# A nanobody against an SCP2 domain, mutation by mutation

How do you grip a surface that offers so few chemical handles? Our site lies on an SCP2 domain-containing protein from Phaeocystis antarctica. It is largely helical, rich in alanine and serine, and bordered by a loop full of glycine and proline. With few charges to pair, a binder has to work with shape, nonpolar contact and exposed backbone.

Here is the target: MSVATFESIQVALSADSKLGTKVGGSLQFVLTGGQGGDSTWVVDCKQAKVSRGAGKADCTVTLSEENFLALASGKLQGMQAFMAGKMKVKGNMMLAQKFGALAGPGAPKSKL

And here is the starting nanobody: EVQLVESGGGLVQAGGSLRLFCAASGFTVSNVLVAWLRQAPGKRREWVALIHADGTIRYADSVKDRFTISRDNAKNTVSLQMNSLKPEDTAIYFCARVEGIRPPLWGQGTQVTVSS

The predicted pose of the binder on its target:
């Protein structure tokens, strides 16, 4: 479930360097409530690299796997999730907003 | 309905070649990012080749110079020509429509087995 989404994020970052540059930093996602328990992923948007496991990040976002999938699909808005207490953000919150904007209705679509 | 269907997989000896096809229904392949990924037994799915709507192509280092991705707009397909195949290329191969960080549209996959 979330593994496929992180695979897609890796492909998107590899395909379009401007996506990573827009965010310009690294995020650590701590997903709770998954089938194997908690999982952690690091998305280094500057290096365009997605890795499983804990690591250094400028921003740590903690949320349920269900809420993460909803955010990634655009069914849940990042600011609404944060204000409703569905996700916790530690560190550079601006990076979480920039990353979330990539999934929203205004997400960049390549003419290229 | 919107879907992707992979075909062309099979058994081939090391050093051989194989061509995979990804047929799209319900959307036009030239308007989207299409990627080929593969999943070897016991491993996570990894991307191997991609083609942007604008025609820009990228390859993973492990397949560079051996694999060629191409797009046929008349048939609405994306294909993957695989040359100089190695046993480590054995995997289920998937094509995917990728839209930024949104969940991708996946095909069901086609098995490629490379014997030594």
């Amino acid at each position: 479930m979330s593994v496929a989404t992180f695979e897609s994020i890796q492909v998107a970052l590899s395909a379009d360097s401007k996506l990573g540059t827009k965010v310009g930093g690294s995020l650590q996602f701590v997903l709770t409530g998954g089938q194997g328990g908690d999982s952690t992923w690091v998305v280094d948007c500057k290096q365009a690299k997605v890795s499983r496991g804990a690591g250094k990040a400028d921003c740590t976002v903690t949320l349920s796997e269900e809420n993460f999938l909803a955010l990634a699909s655009g069914k849940l808005q990042g600011m609404q999730a944060f204000m409703a207490g569905k996700m916790k953000v530690k560190g550079n919150m601006m990076l979480a907003q920039k990353f979330g904007a990539l999934a929203g209705p205004g997400a960049p679509k390549s003419k290229l | 309905e919107v879907q992707l269907v992979e075909s062309g997989g099979g058994l081939v000896q090391a050093g051989g070649s194989l061509r995979l096809f990804c047929a799209a229904s319900g959307f036009t392949v030239s308007n989207v990012l299409v990627a080929w990924l593969r999943q070897a037994p016991g491993k996570r799915r990894e991307w191997v080749a991609l083609i942007h709507a604008d025609g820009t192509i990228r390859y993973a280092d492990s397949v560079k110079d051996r694999f060629t991705i191409s797009r046929d707009n008349a048939k609405n397909t994306v294909s993957l020509q695989m040359n100089s195949l190695k046993p480590e290329d054995t995997a289920i191969y998937f094509c995917a429509r990728v839209e930024g960080i949104r969940p991708p549209l996946w095909g069901q996959g086609t098995q490629v087995t490379v014997s030594s």

Numbering runs sequentially along each chain, not by an antibody scheme. Nothing here comes from the bench: the structures and every effect on binding are a model's predictions.

At the outset, the binder's CDR1 and CDR2 meet target A15, its framework R45 forms a salt bridge with target E7, and its CDR3 sets I101 against target I9, F99 and L102. We compare each variant with the baseline, the best design so far.

## L to V at position 33, L to Q at position 50

Taken together, these mutations appear to disfavor predicted binding. Both leucines, in CDR1 and CDR2, rest against target A15, and the variant cannot be placed with confidence. A shorter valine or a polar glutamine may cover that methyl group less well.

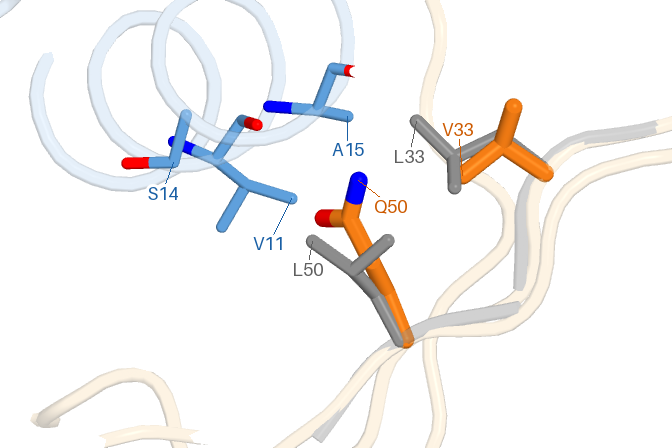
L to V at 33 and L to Q at 50, overlaid on the earlier pose near target V11, S14 and A15, with old side chains gray, new ones orange and target residues blue. Only one of the repeated predictions is pictured each time, with dashes for its possible hydrogen bonds; the text counts only contacts that most of the models share.

## H to N at position 52

Once N replaces H in CDR2, predicted affinity is higher. The histidine lies against target A15 and hydrogen-bonds to its backbone, whereas the asparagine only grazes it. Elsewhere, binder P103 gains contact with target A72. Perhaps the smaller residue lets the nanobody settle differently. This becomes the baseline.

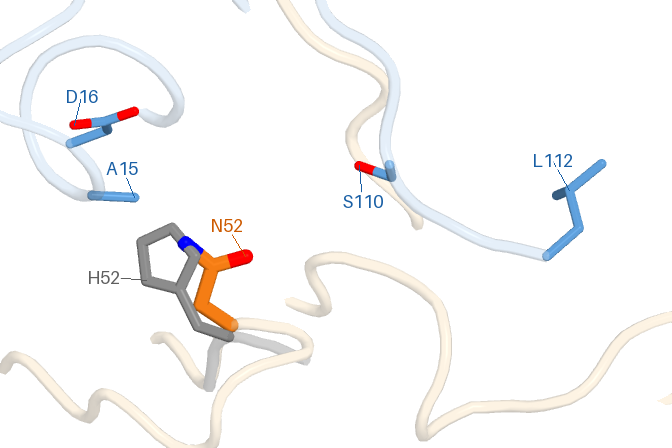
H to N at 52, with target A15 and D16.

## L to F at position 50, R to I at position 102

Once both mutations are made, the modelled interaction is badly undermined, and no reliable pose emerges. Binder L50 touches target S14 and A15, while CDR3's R102 hydrogen-bonds to target S8 and the backbone of S73 and A103. The ring may crowd the helix, and isoleucine has no polar side chain, but we cannot apportion blame.

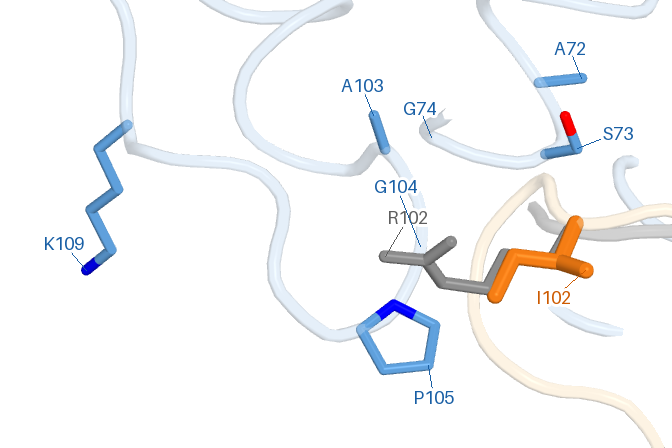
R to I at 102, with target A72, S73 and A103.

## P to S at position 104

Next we evaluate this single CDR3 mutation, and the result is a far looser predicted binder. The proline sits against target A4 and S8; with serine, the placement is uncertain. In this sequence, the ring may supply useful contact or hold the loop's shape.

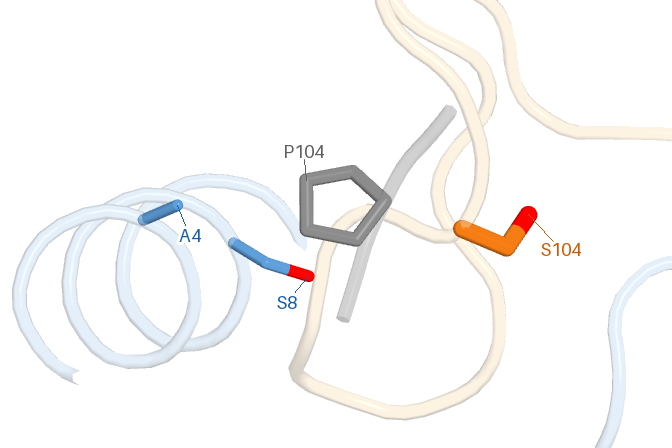
P to S at 104, overlaid on the earlier pose near target A4 and S8.

## R to G at position 102, P to S at position 104

As a pair, these appear to disfavor computed binding. They remove both the arginine that reaches the target's backbone and the proline beside target A4 and S8. No dependable pose results, possibly because the loop is looser.

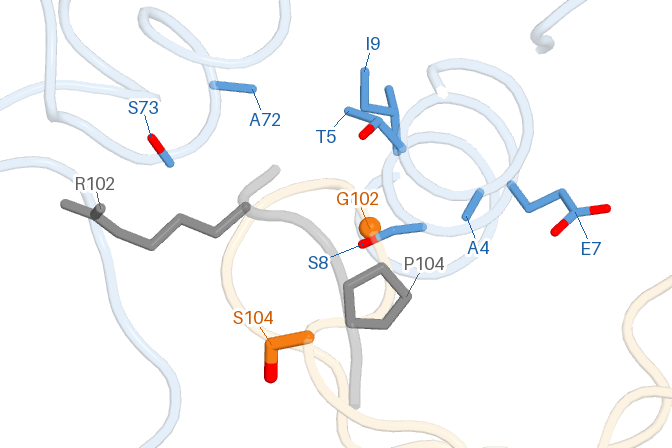
R to G at 102 and P to S at 104, overlaid on the earlier pose near target A4, S8 and S73.

## V to I at position 32, P to R at position 104

With both in the sequence, expected affinity is much lower and the docking is unresolved. CDR1's V32 has no steady contact to lose. That casts suspicion, without proof, on the long, charged arginine facing the small target residues A4 and S8.

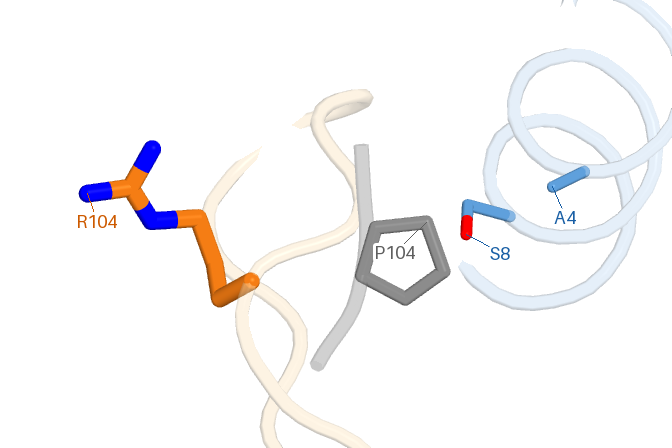
P to R at 104, with target A4 and S8.

## P to T at position 103

Once this mutation is made, the predicted interaction is roughly preserved. The proline leans on target A72 and S73. Threonine, which has the backbone NH that proline lacks, instead makes a backbone-to-backbone hydrogen bond with target A72. It looks like an even trade, and the baseline stays.

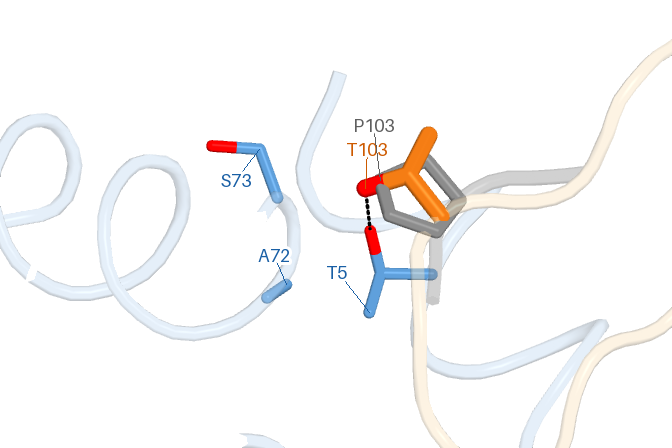
P to T at 103, with target A72 and S73.

## P to N at position 103, P to S at position 104

Here we evaluate replacing both prolines, and the result is a tighter predicted binder. The new residues only brush the target, N103 near its S8, A72 and S73, and S104 near its S8. But binder W47 gains a hydrogen bond to target S14, and binder R102 now touches target A72 and bonds to its backbone.

Notice that the same serine fares badly beside P103. Freeing both positions may let the loop rearrange. We carry both mutations forward.

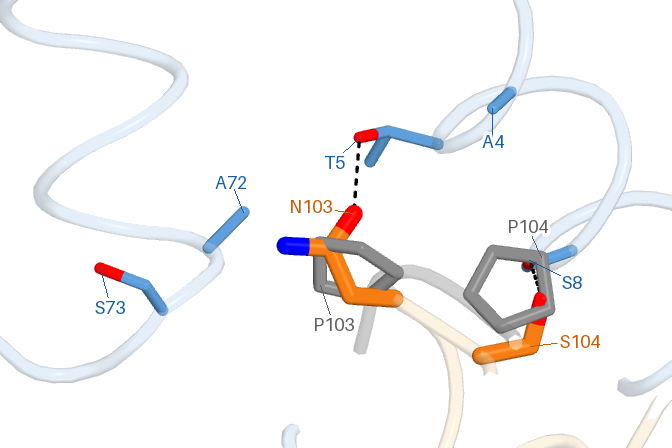
P to N at 103 and P to S at 104, with target A4, S8, A72 and S73.

## L to Y at position 33, L to M at position 50

Taken together, these appear to disfavor predicted binding strongly. The two leucines cover target V11, S14 and A15, and without them the model finds no convincing arrangement. A broad tyrosine and a flexible methionine may match this helix face poorly.

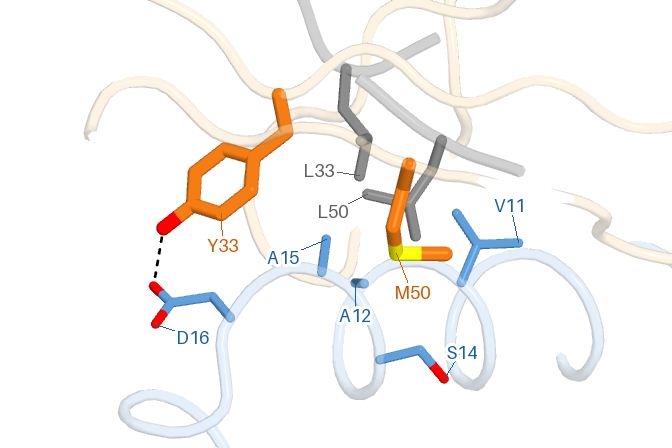
L to Y at 33 and L to M at 50, with target V11, S14 and A15.

## A to S at position 53, R to G at position 102

Once these are in the sequence, predicted affinity is higher. In CDR2, the alanine has no steady contact, and the serine just reaches target A107. The arginine's bonds to the backbone of target L71 and A72 disappear, and the glycine's backbone bonds to target S8. Binder L33 also gains target A12, and binder N103 gains target S73.

Shedding bulk may permit a closer fit, though neither mutation is isolated. Both join the baseline.

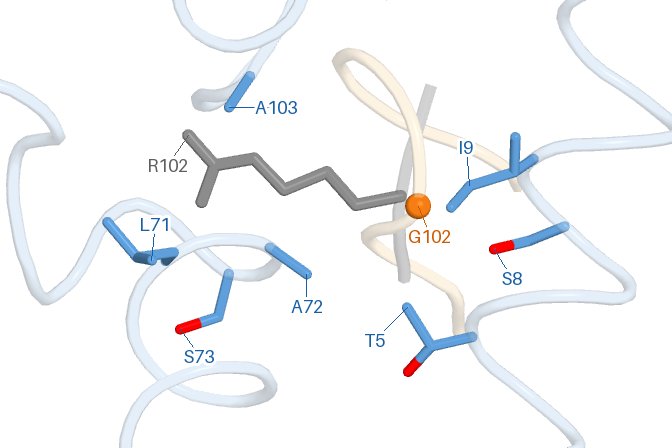
R to G at 102, with target S8, L71 and A72.

## L to Y at position 33, S to I at position 53

With these mutations made, the modelled interaction is severely undermined, leaving no trustworthy pose. Binder L33 now nestles among target V11, A12, A15 and P108, while S53 skims target A107. Both variants carrying Y33 fare badly, which suggests limited room, though each has a second mutation.

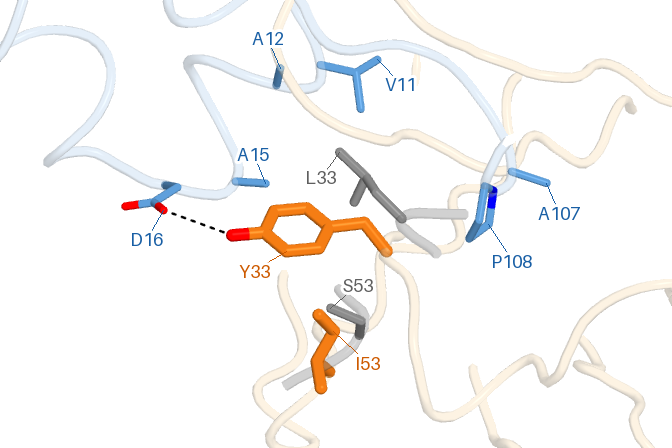
L to Y at 33 and S to I at 53, with target V11, A12, A107 and P108.

## L to V at position 50, G to N at position 100

We evaluate this pair and get a much looser predicted binder, with no settled placement. Valine may fall short of target S14 and A15, which L50 reaches. CDR3's G100 pairs its backbone with that of target G104 and G106, an approach a side chain could obstruct.

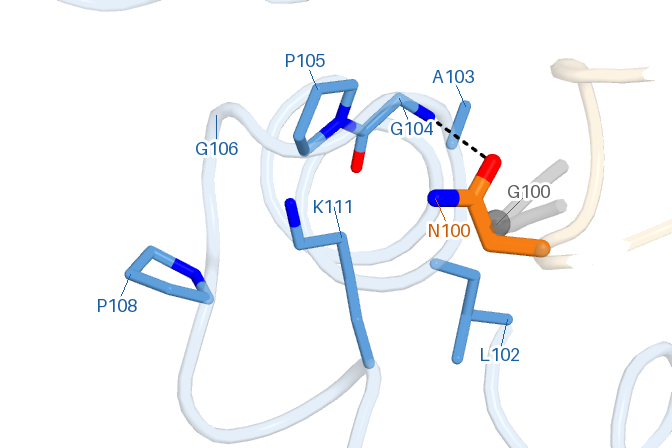
G to N at 100, with target G104, P105 and G106.

## T to D at position 56, R to Y at position 58

In combination, these CDR2 mutations appear to disfavor computed binding heavily, and the pose is in doubt. The original residues make only glancing contact, T56 with target A15 and R58 with target S14 and A15. The contacts do not explain so large a loss.

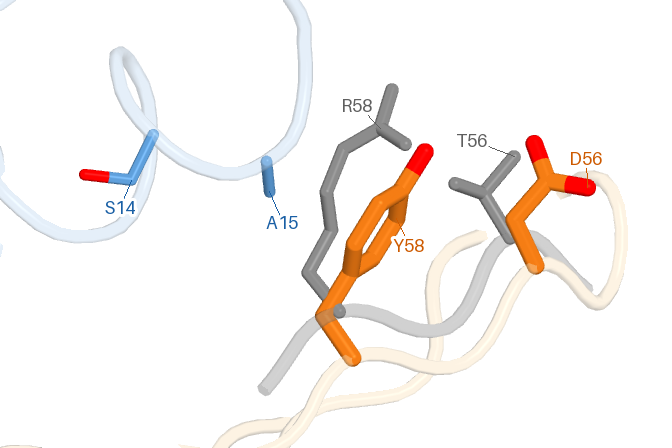
T to D at 56 and R to Y at 58, with target S14 and A15.

## N to Y at position 52, E to S at position 99

With both in place, expected affinity is far lower. Where asparagine grazes target A15 and D16, tyrosine presses on A15 and bonds to its backbone, much as histidine does in the starting design. CDR3's S99 loses the glutamate's contact with target G106.

The pose shifts, and despite some gains elsewhere, binder L33 loses target V11, A12 and A15. A ring at 52 may buy a local bond at the expense of the wider fit.

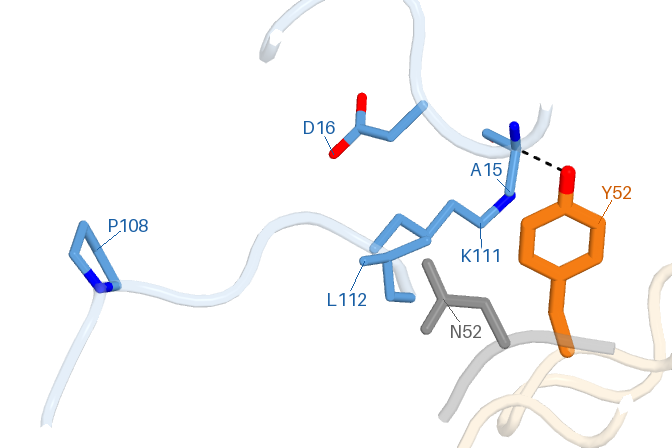
N to Y at 52, with target A15, D16 and P108.

## V to I at position 29

Once this CDR1 mutation is made, the predicted interaction is essentially preserved. Neither residue steadily touches the target, although binder N103 loses its contact with target S73. We keep the valine.

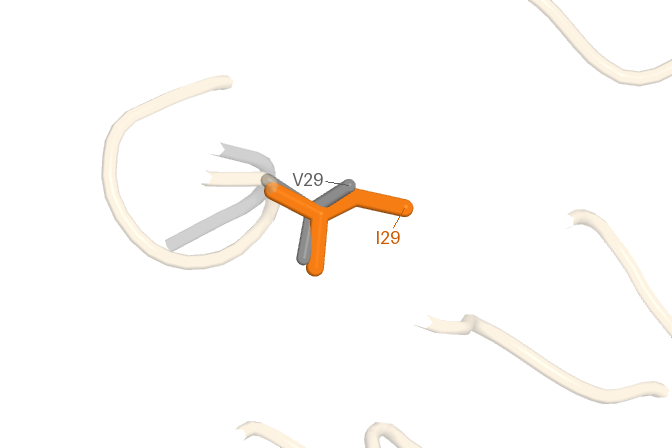
V to I at 29, with no target residue near enough to draw.

## G to L at position 100, I to F at position 101

Now we evaluate two larger CDR3 residues, and the variant is predicted to bind about as tightly as the baseline. Leucine exchanges glycine's backbone bonds for contact with target I9, A12 and L102. Phenylalanine keeps target F99 and L102 and adds A72 and A103, but gives up I9, L13 and the backbone bond to L102.

Binder S104 gains a bond to target S8, while binder N103 and W106 lose contacts. New nonpolar contact seems to offset the losses, and the baseline stands.

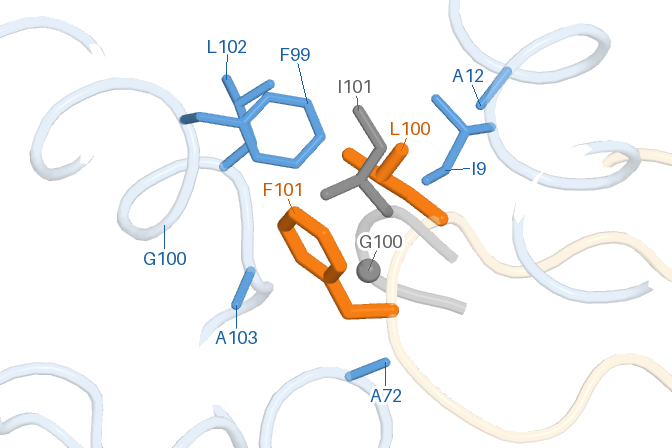
G to L at 100 and I to F at 101, with target I9, A12, F99 and L102.

## N to P at position 103

Taken on its own, restoring this proline appears to disfavor predicted binding sharply. The asparagine rests against target S73; with proline, the model cannot place the binder reliably. Every variant pairing P103 with S104 loses ground, which points to loop conformation.

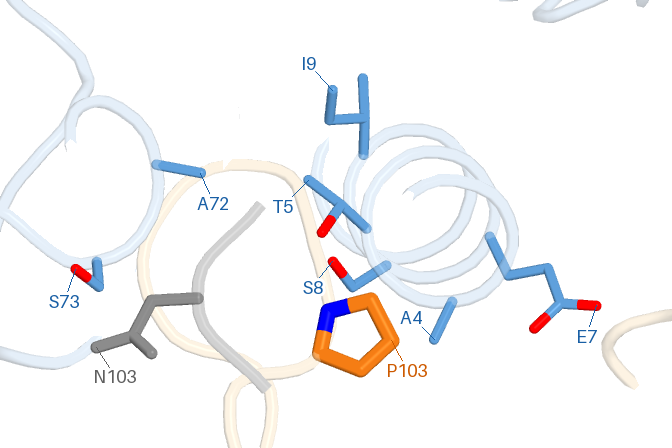
N to P at 103, overlaid on the earlier pose near target S8, A72 and S73.

## I to F at position 101, N to W at position 103

Once both are in the sequence, predicted affinity is much lower, with no credible pose. Binder I101 occupies the target's hydrophobic patch, and N103 adjoins target S73. Since F101 is tolerated alongside L100, the trouble may be tryptophan's bulk, or phenylalanine lacking that partner.

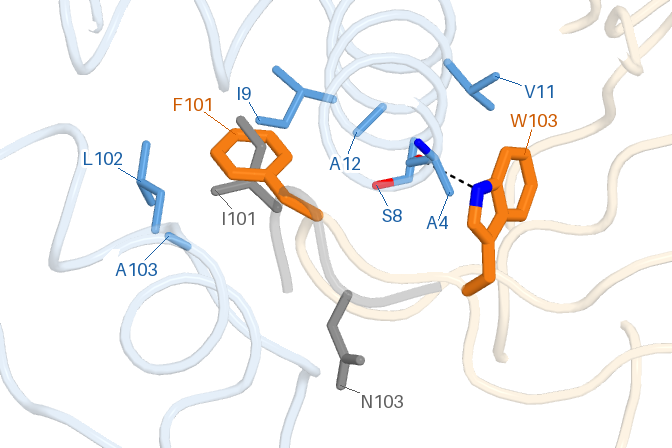
I to F at 101 and N to W at 103, with target S8, I9 and L102.

## G to V at position 100

Once this mutation is made, the modelled interaction is greatly undermined. Valine touches target A12 and L102 but forfeits the backbone bonds to target G104 and G106. Binder S104 gains a bond to target S8, yet binder W47 loses its bond to target S14, and binder I101 loses contact with target L102. Unlike the L100 and F101 pair, valine apparently returns too little for what it displaces.

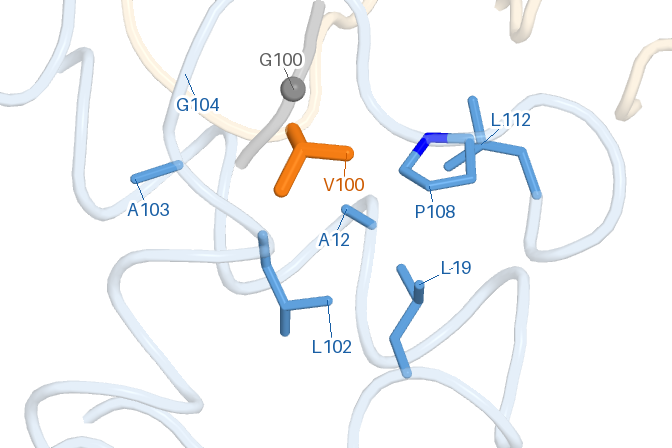
G to V at 100, with target A12, L102 and G104.

## What this target wants

The best design carries N52, S53, G102, N103 and S104. It is predicted to bind far better than the start, with a confidently modelled interface.

Its sequence is: EVQLVESGGGLVQAGGSLRLFCAASGFTVSNVLVAWLRQAPGKRREWVALINSDGTIRYADSVKDRFTISRDNAKNTVSLQMNSLKPEDTAIYFCARVEGIGNSLWGQGTQVTVSS

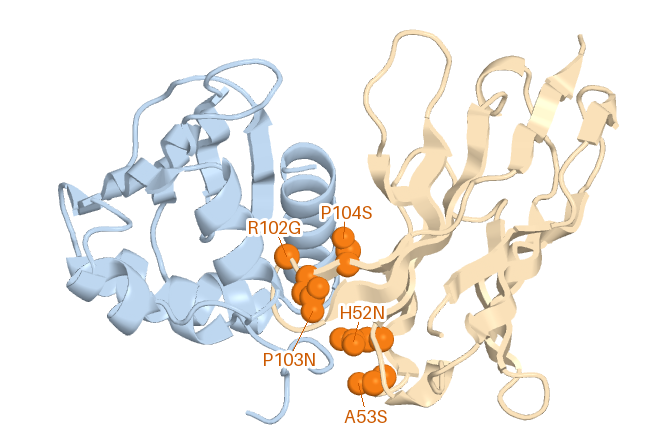
The final complex, with the target pale blue, the binder pale orange and side chains that differ from the start as orange spheres.

The predictions favor nonpolar cover for the target helix carrying V11, A12 and A15, supplied by binder L33 and L50. Every variant replacing either leucine loses ground, though always with a second mutation. The framework contributes too, with W47 bonding to target S14, R45 pairing with target E7, and W106 against target A4 and E7.

In CDR3, they favor a hydrophobic residue at 101 against target F99 and L102, and glycine at 100 for backbone pairing with the target's loop; L100 with F101 only draws level. After these comes a run of small residues, G102, N103 and S104, beside target S8 and S73, which is best treated as a unit.

They also favor a compact residue at binder position 52, and they argue against valine at 100 and proline at 103 ahead of S104. More tentatively, they argue against bulky rings at 33, 50 and 103, and arginine at 104. On this surface, the modelled fit of the whole binder seems to matter more than any one added contact.